The surface this nanobody covers on its target, an antirestriction protein from Enterobacteriaceae, is mostly helical, with a short stretch of strand and loop and the end of the chain alongside. All structures and outcomes here are model predictions, and none comes from an experiment.

Target sequence: MLDIKTISVREVSHSKRTCFYPAAFSGAFILGETMILNFMRNHSDNYDGGRWKYFSCTNGAFFSAPENETYRLSLPNYFQESVSGKVAGIIAMIYALSNLSGVADDKGFHNLTEYLVHKYNLLWQYVNTLSSEEYGQIKRACD

Starting nanobody: QVQLQESGGGLVQPGGSLRLSCAASGTIYLGFDAGWYRQAPGKERELVASIWGRRSLHYAESVEGRFTISRDNVKNTLYLQMNSLKPEDTAMYYCRDWVWGSWGQGTQVTVSS

Predicted complex (target, then binder):
């Protein structure tokens, strides 16, 4: 019987928060953070800034989450649901990784492109371990 | 950062067609997350078509089968092909870029006999 690989998550300590987005996005980290914040500003009517939490997965994935328990998301694919801060942050991270890899590819930054695509794939591996409700929300939001 | 300019609106008879264009200028690539909204007088702005998640196309139920969103990456231009137009399609049409949250100034579409 093959064991299913487990991906664990821990919150990044305060002393390491300044390294989070560089680890998540490599050289694209300023734009990556900007895209995540703009995602929430554009798509959540109850997002008003506030604190974020930062998470590292044992498979090498990263995601962040805005602090509130619940956010209402309205996305251009007609997804309209209330989601947890964790789910909102994962959707925003997938959005940022997808868009930045496209920009990097257009500019011919092949090593950066490979890095971002790899982080995107690692994050989806983590998403596959989530509850069916969380997985379903993320799949529908990203469709 | 990104400036958007719509064109292609006008007066058309019911059943007619129009093709709207949204030209993007600036240093940021427009192509992954952009869409078309419309706003009729006294109504809220509504999303009618989008490109989302890089390549997925989405449409409001009221326009599905009649409108087609597309993009020309060389010209950095977003299009909305509108066929079988109805009087209820009369509105100011806006394009939007969700990467930066930019809006165009709009182009008027009027469908009447």
């Amino acid at each position: 019987m093959l064991d299913i690989k487990t991906i664990s998550v821990r919150e990044v300590s305060h002393s390491k928060r300044t390294c989070f987005y560089p680890a998540a996005f490599s050289g694209a980290f300023i734009l990556g953070e900007t895209m995540i914040l703009n995602f929430m500003r554009n798509h959540s009517d109850n997002y008003d800034g506030g604190r974020w939490k930062y998470f590292s997965c044992t498979n090498g994935a990263f995601f962040s989450a805005p602090e509130n328990e619940t956010y209402r998301l309205s996305l251009p694919n007609y997804f309209q649901e209330s989601v947890s801060g964790k789910v909102a942050g994962i959707i925003a991270m997938i959005y940022a990784l997808s868009n930045l890899s496209g920009v990097a590819d257009d500019k011919g930054f092949h090593n950066l492109t490979e890095y971002l695509v790899h982080k995107y794939n690692l994050l989806w591996q983590y998403v596959n371990t989530l509850s069916s409700e969380e997985y379903g929300q993320i799949k529908r939001a990203c469709d | 950062q990104v400036q958007l300019q719509e064109s292609g609106g006008g007066l058309v008879q019911p059943g007619g067609s129009l093709r709207l264009s949204c030209a993007a200028s600036g240093t940021i690539y427009l192509g992954f997350d952009a869409g078309w909204y419309r706003q009729a007088p006294g109504k809220e702005r509504e999303l009618v078509a989008s490109i989302w998640g890089r390549r997925s196309l989405h449409y409001a139920e009221s326009v599905e089968g009649r409108f087609t969103i597309s993009r020309d990456n060389v010209k950095n231009t977003l299009y909305l092909q509108m066929n079988s137009l109805k009087p209820e399609d009369t509105a100011m049409y806006y394009c939007r870029d969700w990467v930066w949250g930019s809006w165009g100034q709009g182009t008027q579409v009027t469908v009447s006999s």

Residues are numbered sequentially along each chain, not by an antibody scheme. Each round edits the incumbent, the best design so far, and is judged against it.

## Round 1: two CDR2 serines

Binder S50 hydrogen-bonds to the backbone of target P76, and binder S56 grazes target D143. Is S50→D/S56→P favourable or unfavourable for predicted binding?

Strongly unfavourable. No reliable pose emerges. Aspartate may be a poor partner for that backbone, or proline may distort CDR2; the pair does not separate these causes.

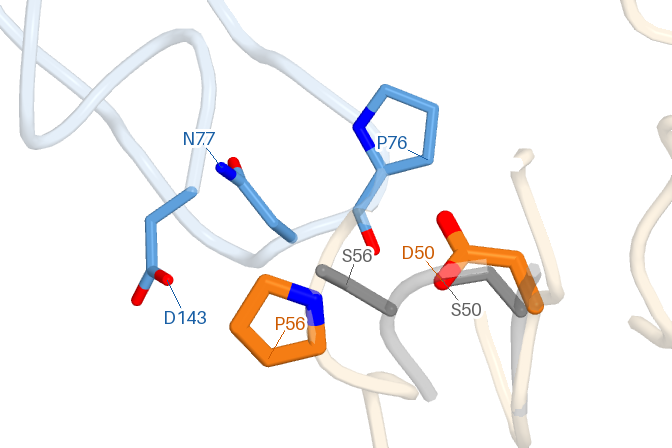
S50→D/S56→P on the incumbent's pose near target P76, N77 and D143, with old side chains gray, new ones orange and target residues blue. Each close-up shows one of several predicted models, with close polar atoms joined by dashes; a bond that most other predictions lack is treated as absent in the text.

## Round 2: the CDR2 tryptophan

Binder W52 lies against target F39, L75, P76, N77 and Y95 and hydrogen-bonds to the A141 backbone. Does W52→S improve predicted binding?

No, it makes it worse, and the pose becomes uncertain. Serine is probably far too small to fill this largely hydrophobic site.

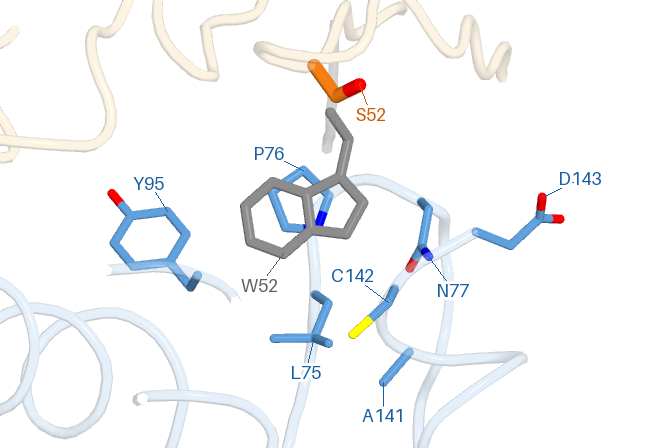
W52→S on the incumbent's pose, among target L75, P76, N77, Y95 and A141.

## Round 3: a CDR2 glycine

Binder G53 only brushes target C142. If you tried G53→N, what outcome would you anticipate?

A large predicted improvement, and the edit is carried forward. N53 hydrogen-bonds to target S98 and the C142 backbone, while binder R54 gains contact with target N99. The amide seems to bridge polar groups that glycine could not reach.

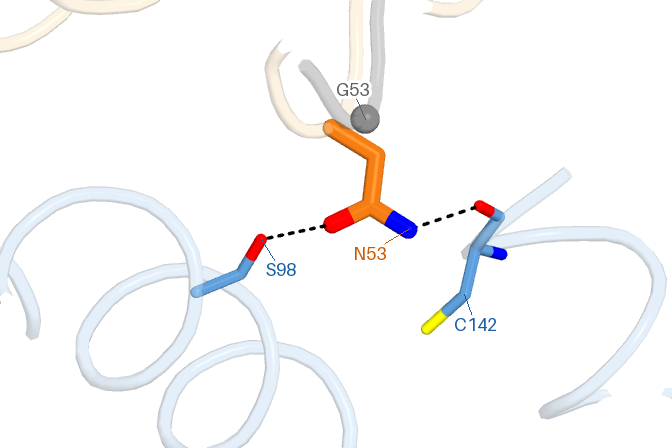
G53→N beside target S98 and C142.

## Round 4: tyrosine and arginine

In CDR1, binder Y29 rests on target V103. In CDR2, R54 contacts target S98, N99 and G102 and forms a salt bridge with D106. Is Y29→F/R54→L favourable or unfavourable?

Unfavourable for predicted binding. F29 keeps no steady contact, and L54 retains only target S98. Both edits remove polar groups, and either could be responsible.

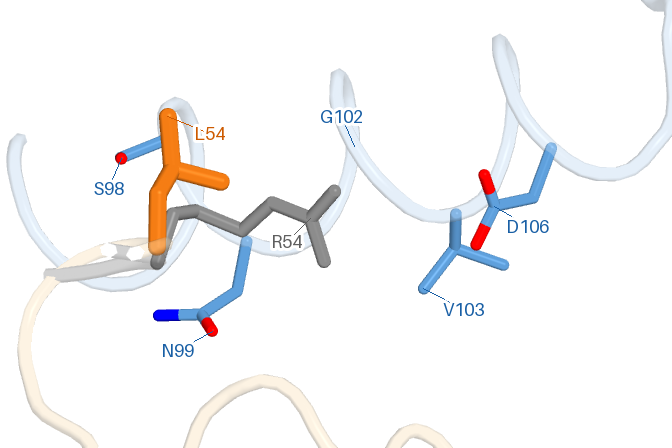
R54→L near target S98, N99, G102, V103 and D106.

## Round 5: the tyrosine alone

The incumbent still has Y29 against target V103. Does Y29→F by itself improve binding?

No, predicted binding worsens. F29 again has no lasting contact, which suggests that the hydroxyl helps position the ring. This edit could account for the previous decline, leaving the effect of R54→L unresolved.

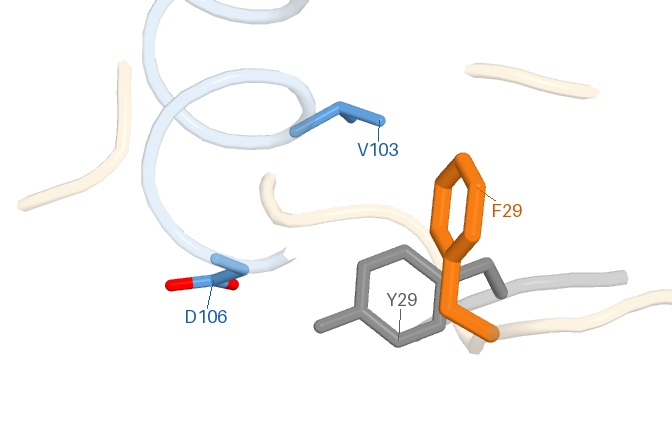
Y29→F near target V103 and D106.

## Round 6: positions 53 and 59

Binder N53 bonds to target S98 and the C142 backbone, while Y59, also in CDR2, skims target Y78. What would you anticipate from N53→D/Y59→Q?

A steep predicted decline, with no dependable pose. Aspartate lacks the amide's hydrogen-bond donor, which may matter at this short reach, but losing the Y59 ring could also unsettle the binder.

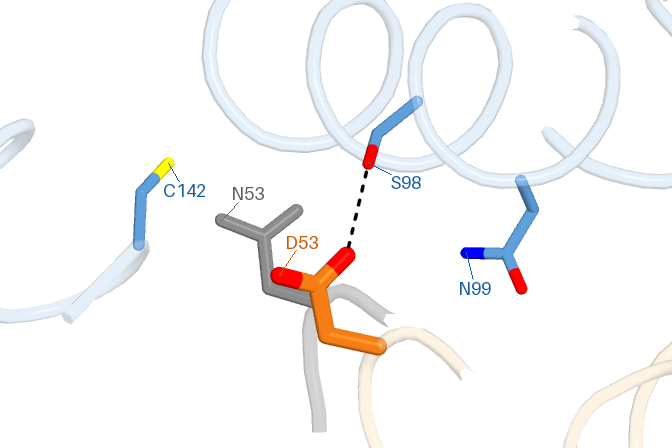
N53→D near target S98, N99 and C142.

## Round 7: serines in two loops

Binder N53 links target S98 and C142, and W100 in CDR3 leans on target L31 and T34. Is N53→S/W100→S favourable or unfavourable?

Strongly unfavourable in the prediction. S53 hardly reaches target C142, and S100 merely grazes target N38. Shortening both side chains probably sacrifices hydrogen bonds and hydrophobic cover together, in unknown shares.

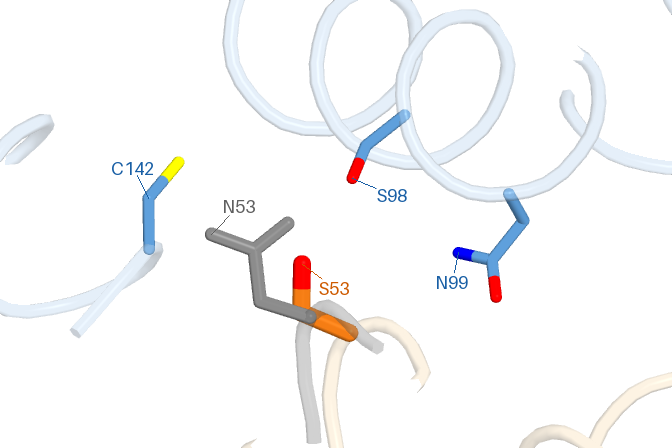
N53→S near target S98, N99 and C142.

## Round 8: positions 31 and 54

Binder G31 in CDR1 brushes target V103, and R54 runs along target S98, N99 and G102 to pair with D106. Does G31→T/R54→K improve predicted binding?

No, it makes it much worse. T31 just reaches target N99, and K54 skims target S98, S101 and G102 without the salt bridge. Lysine may be a poor substitute for arginine's flat head group, or threonine may strain a turn that needs glycine.

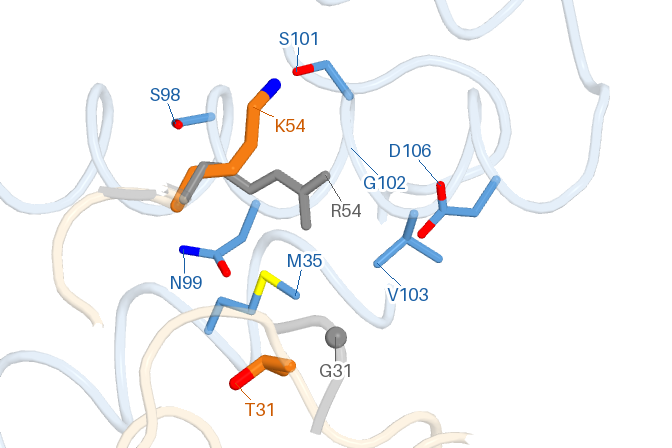
G31→T/R54→K near target S98, N99, S101, G102, V103 and D106.

## Round 9: a CDR3 aromatic

Binder W98 sits against target H43 and P76, and its backbone bonds to target N42. What would you anticipate from W98→Y?

A predicted improvement, so Y98 joins N53 in the incumbent. Y98 keeps only the contact with target P76, while binder L30 gains target L31 and V103. The smaller ring may let the loops settle differently, though its own contacts do not explain the gain.

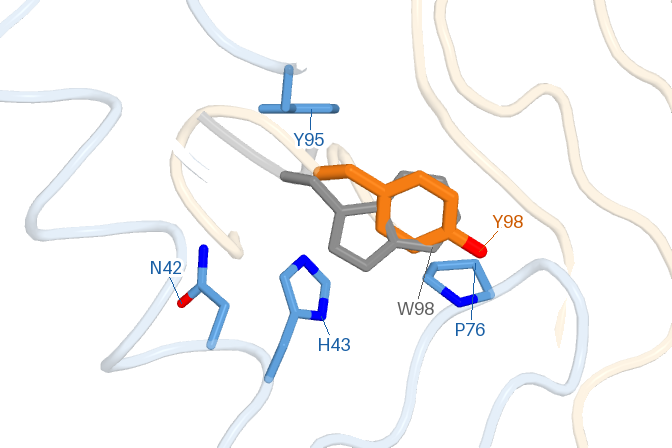
W98→Y near target N42, H43, P76 and Y95.

## Round 10: moving an arginine

In CDR3, binder R96 lightly touches target N42, and Y98 lies on target P76. Is R96→G/Y98→R favourable or unfavourable?

Strongly unfavourable for predicted binding, and no clear pose remains. Arginine may fit the proline less well than a ring does, and glycine may loosen the base of the loop.

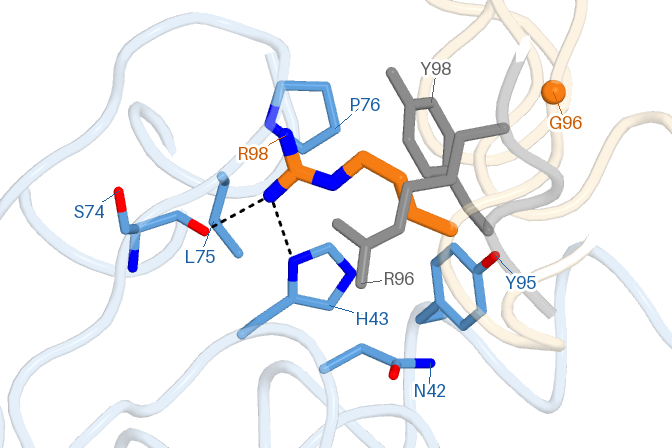
R96→G/Y98→R on the incumbent's pose, near target N42, H43, P76 and Y95.

## Round 11: methionine at 50

Binder S50 nestles against target P76 and bonds to its backbone. Does S50→M improve predicted binding?

No, it makes it worse. M50 contacts target P76 and N77 but loses the hydrogen bond. Binder L30 and L47 lose contacts as Y29 and F32 gain some. The site seems to prefer a small hydroxyl to added bulk.

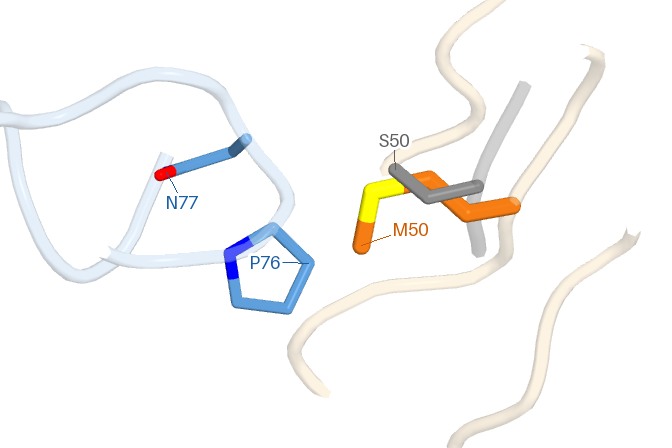
S50→M beside target P76 and N77.

## Round 12: a CDR3 glycine

Binder G101 makes faint contact with target N42. If you tried G101→Q, what would you anticipate?

A predicted decline. Q101 lies against target N42 and bonds to H43, and binder R96 gains a bond to N42. However, binder V99 loses its backbone bond to target N38, and L30 leaves target L31 and V103. Accommodating a side chain here probably shifts the loop.

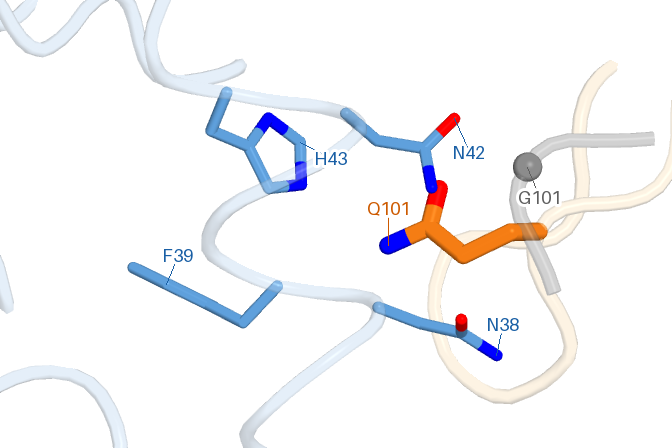
G101→Q near target N38, F39, N42 and H43.

## Round 13: glutamate at 53

In the present incumbent, N53 bonds to the backbone of target C142. Is N53→E favourable or unfavourable?

Neither; it is predicted to be about neutral, and N53 stays. E53 bonds to target S98 and rests against C142. Binder N73 gains a bond to target D106, while L30 loses its contacts. These exchanges may cancel, and negative charge alone seems unlikely to explain round 6.

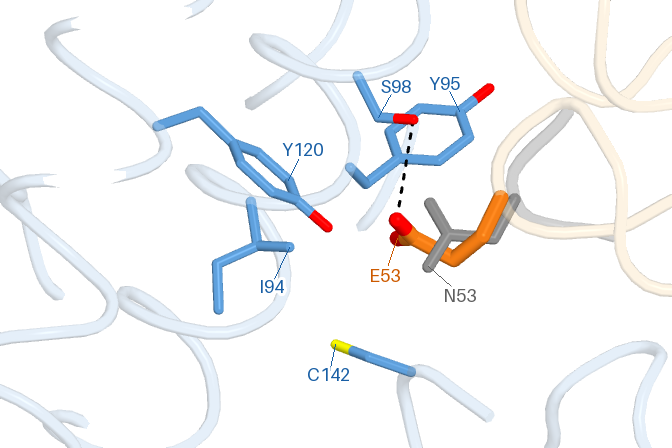
N53→E near target Y95, S98 and C142.

## Round 14: positions 58 and 99

Binder H58 in CDR2 contacts target N77 and Y78 and bonds to the D143 backbone. V99 in CDR3 touches target M35, with a backbone bond to N38. Does H58→R/V99→L improve predicted binding?

No, it is roughly neutral, and neither edit is kept. Those contacts survive, R58 adds a salt bridge with target D143, and L99 reaches target L31. Binder F32 gains contacts, but L30 and W100 lose target L31. An exposed salt bridge may add little, and leucine may just displace its neighbours.

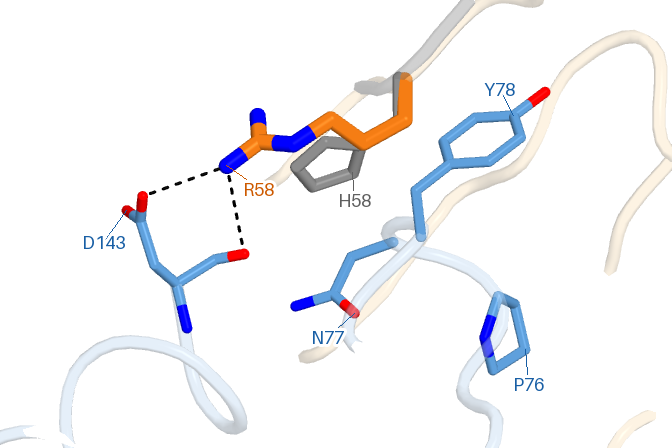
H58→R near target P76, N77, Y78 and D143.

## Round 15: around the target's proline

Binder S50 and Y98 both touch target P76, the serine also bonding to its backbone. What would you anticipate from S50→E/Y98→P?

A large predicted decline, with no trustworthy pose. Glutamate may crowd the serine's site, while proline removes a ring and constrains CDR3. Either could suffice.

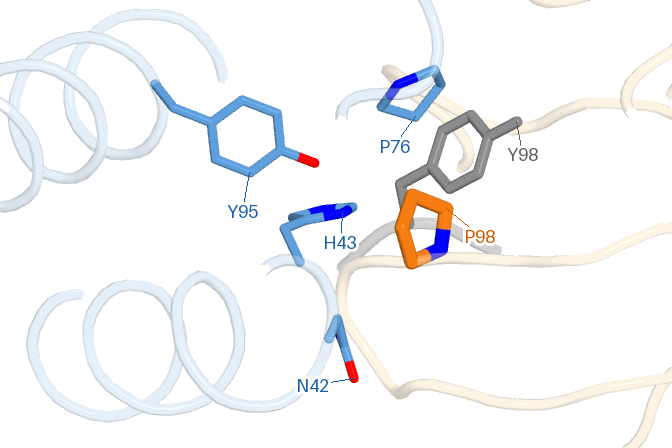
Y98→P on the incumbent's pose, near target N42, H43, P76 and Y95.

## Round 16: positions 30 and 59

Binder L30 in CDR1 covers target L31 and V103, while Y59 grazes target Y78. Is L30→R/Y59→N favourable or unfavourable?

Unfavourable for predicted binding. R30 trades its hydrophobic partners for a salt bridge with target D106, and N59 still skims target Y78. Binder Y29 and R96 gain hydrogen bonds. The lost cover may outweigh these gains, or the cost may lie in removing the Y59 ring.

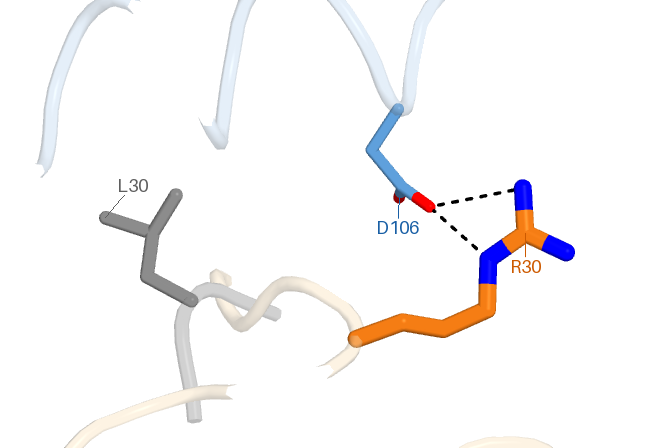
L30→R beside target D106, with the old binder laid onto the new pose.

## Round 17: positions 54 and 56

Binder R54 now lies along target S98, N99 and G102, bonding to the S98 backbone, and S56 brushes target D143. Does R54→Y/S56→K improve predicted binding?

Yes, and both edits enter the incumbent. Y54 covers target N99, G102 and V103 and bonds to D106 and the G102 backbone. K56 bonds to the target's C142 backbone and lies against D143. Binder Y29 and F32 gain contacts as L30 and H58 lose some. A flat ring plausibly suits the helix face, and lysine the acidic chain end, but neither is tested alone.

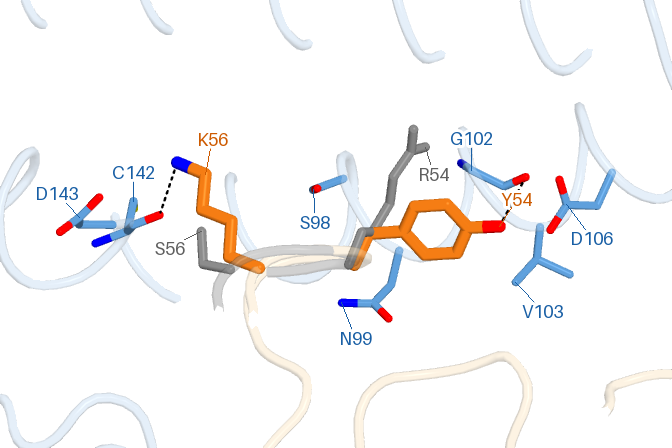
R54→Y/S56→K near target N99, G102, V103, D106, C142 and D143.

## Round 18: glutamate at 101

Binder G101 still only grazes target N42. What would you anticipate from G101→E?

A large predicted decline. E101 presses against target N42 and binder W100 regains target L31, but binder Y98 loses a backbone bond to target Y95. As with glutamine, a side chain here seems to disturb CDR3, though the contacts do not explain the size of the drop.

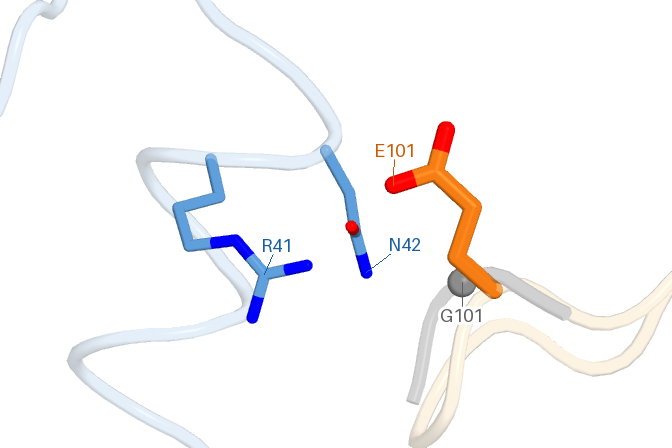
G101→E beside target R41 and N42.

## What this target wants

The best design is the incumbent from round 17, carrying G53→N/R54→Y/S56→K/W98→Y. Its interface is modelled with confidence, and it is predicted to bind far better than the starting nanobody.

Final sequence: QVQLQESGGGLVQPGGSLRLSCAASGTIYLGFDAGWYRQAPGKERELVASIWNYRKLHYAESVEGRFTISRDNVKNTLYLQMNSLKPEDTAMYYCRDYVWGSWGQGTQVTVSS

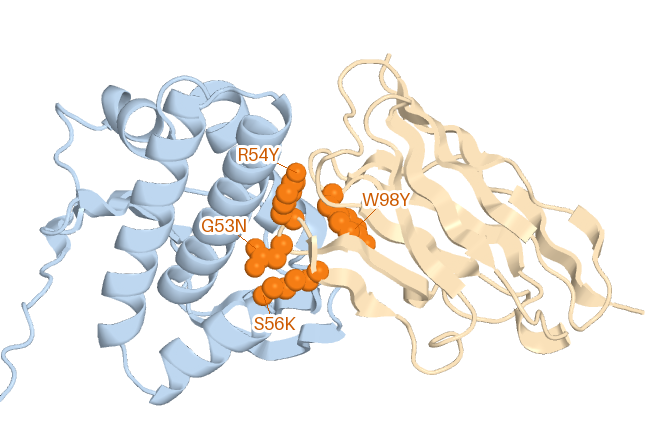
The final complex, with the target pale blue, the binder pale orange and side chains that differ from the start as orange spheres.

The predictions favour an interface centred on CDR2: a small hydroxyl at binder 50 for the target's P76 backbone, tryptophan at 52 for the hydrophobic site beside it, and a polar side chain at 53 that reaches target S98 and C142. Asparagine serves there, and glutamate does about as well. Tyrosine at 54 and lysine at 56 are favoured as a pair.

Elsewhere in the binder, the predictions favour tyrosine at 29 against target V103, tyrosine at 98 against target P76, and glycine at 101. Binder F32 and D33 hold the helix around target N99, and framework L47 and A60 make backbone bonds to target Y78, though none of these is varied.

The predictions argue against shrinking binder W52, enlarging S50, removing the Y29 hydroxyl or putting a long side chain at 101. Proline in CDR2 or CDR3 appears only in pairs that fare badly. Extra hydrogen bonds and salt bridges are not enough in themselves, since several variants gain them while losing contacts elsewhere and are predicted to bind no better.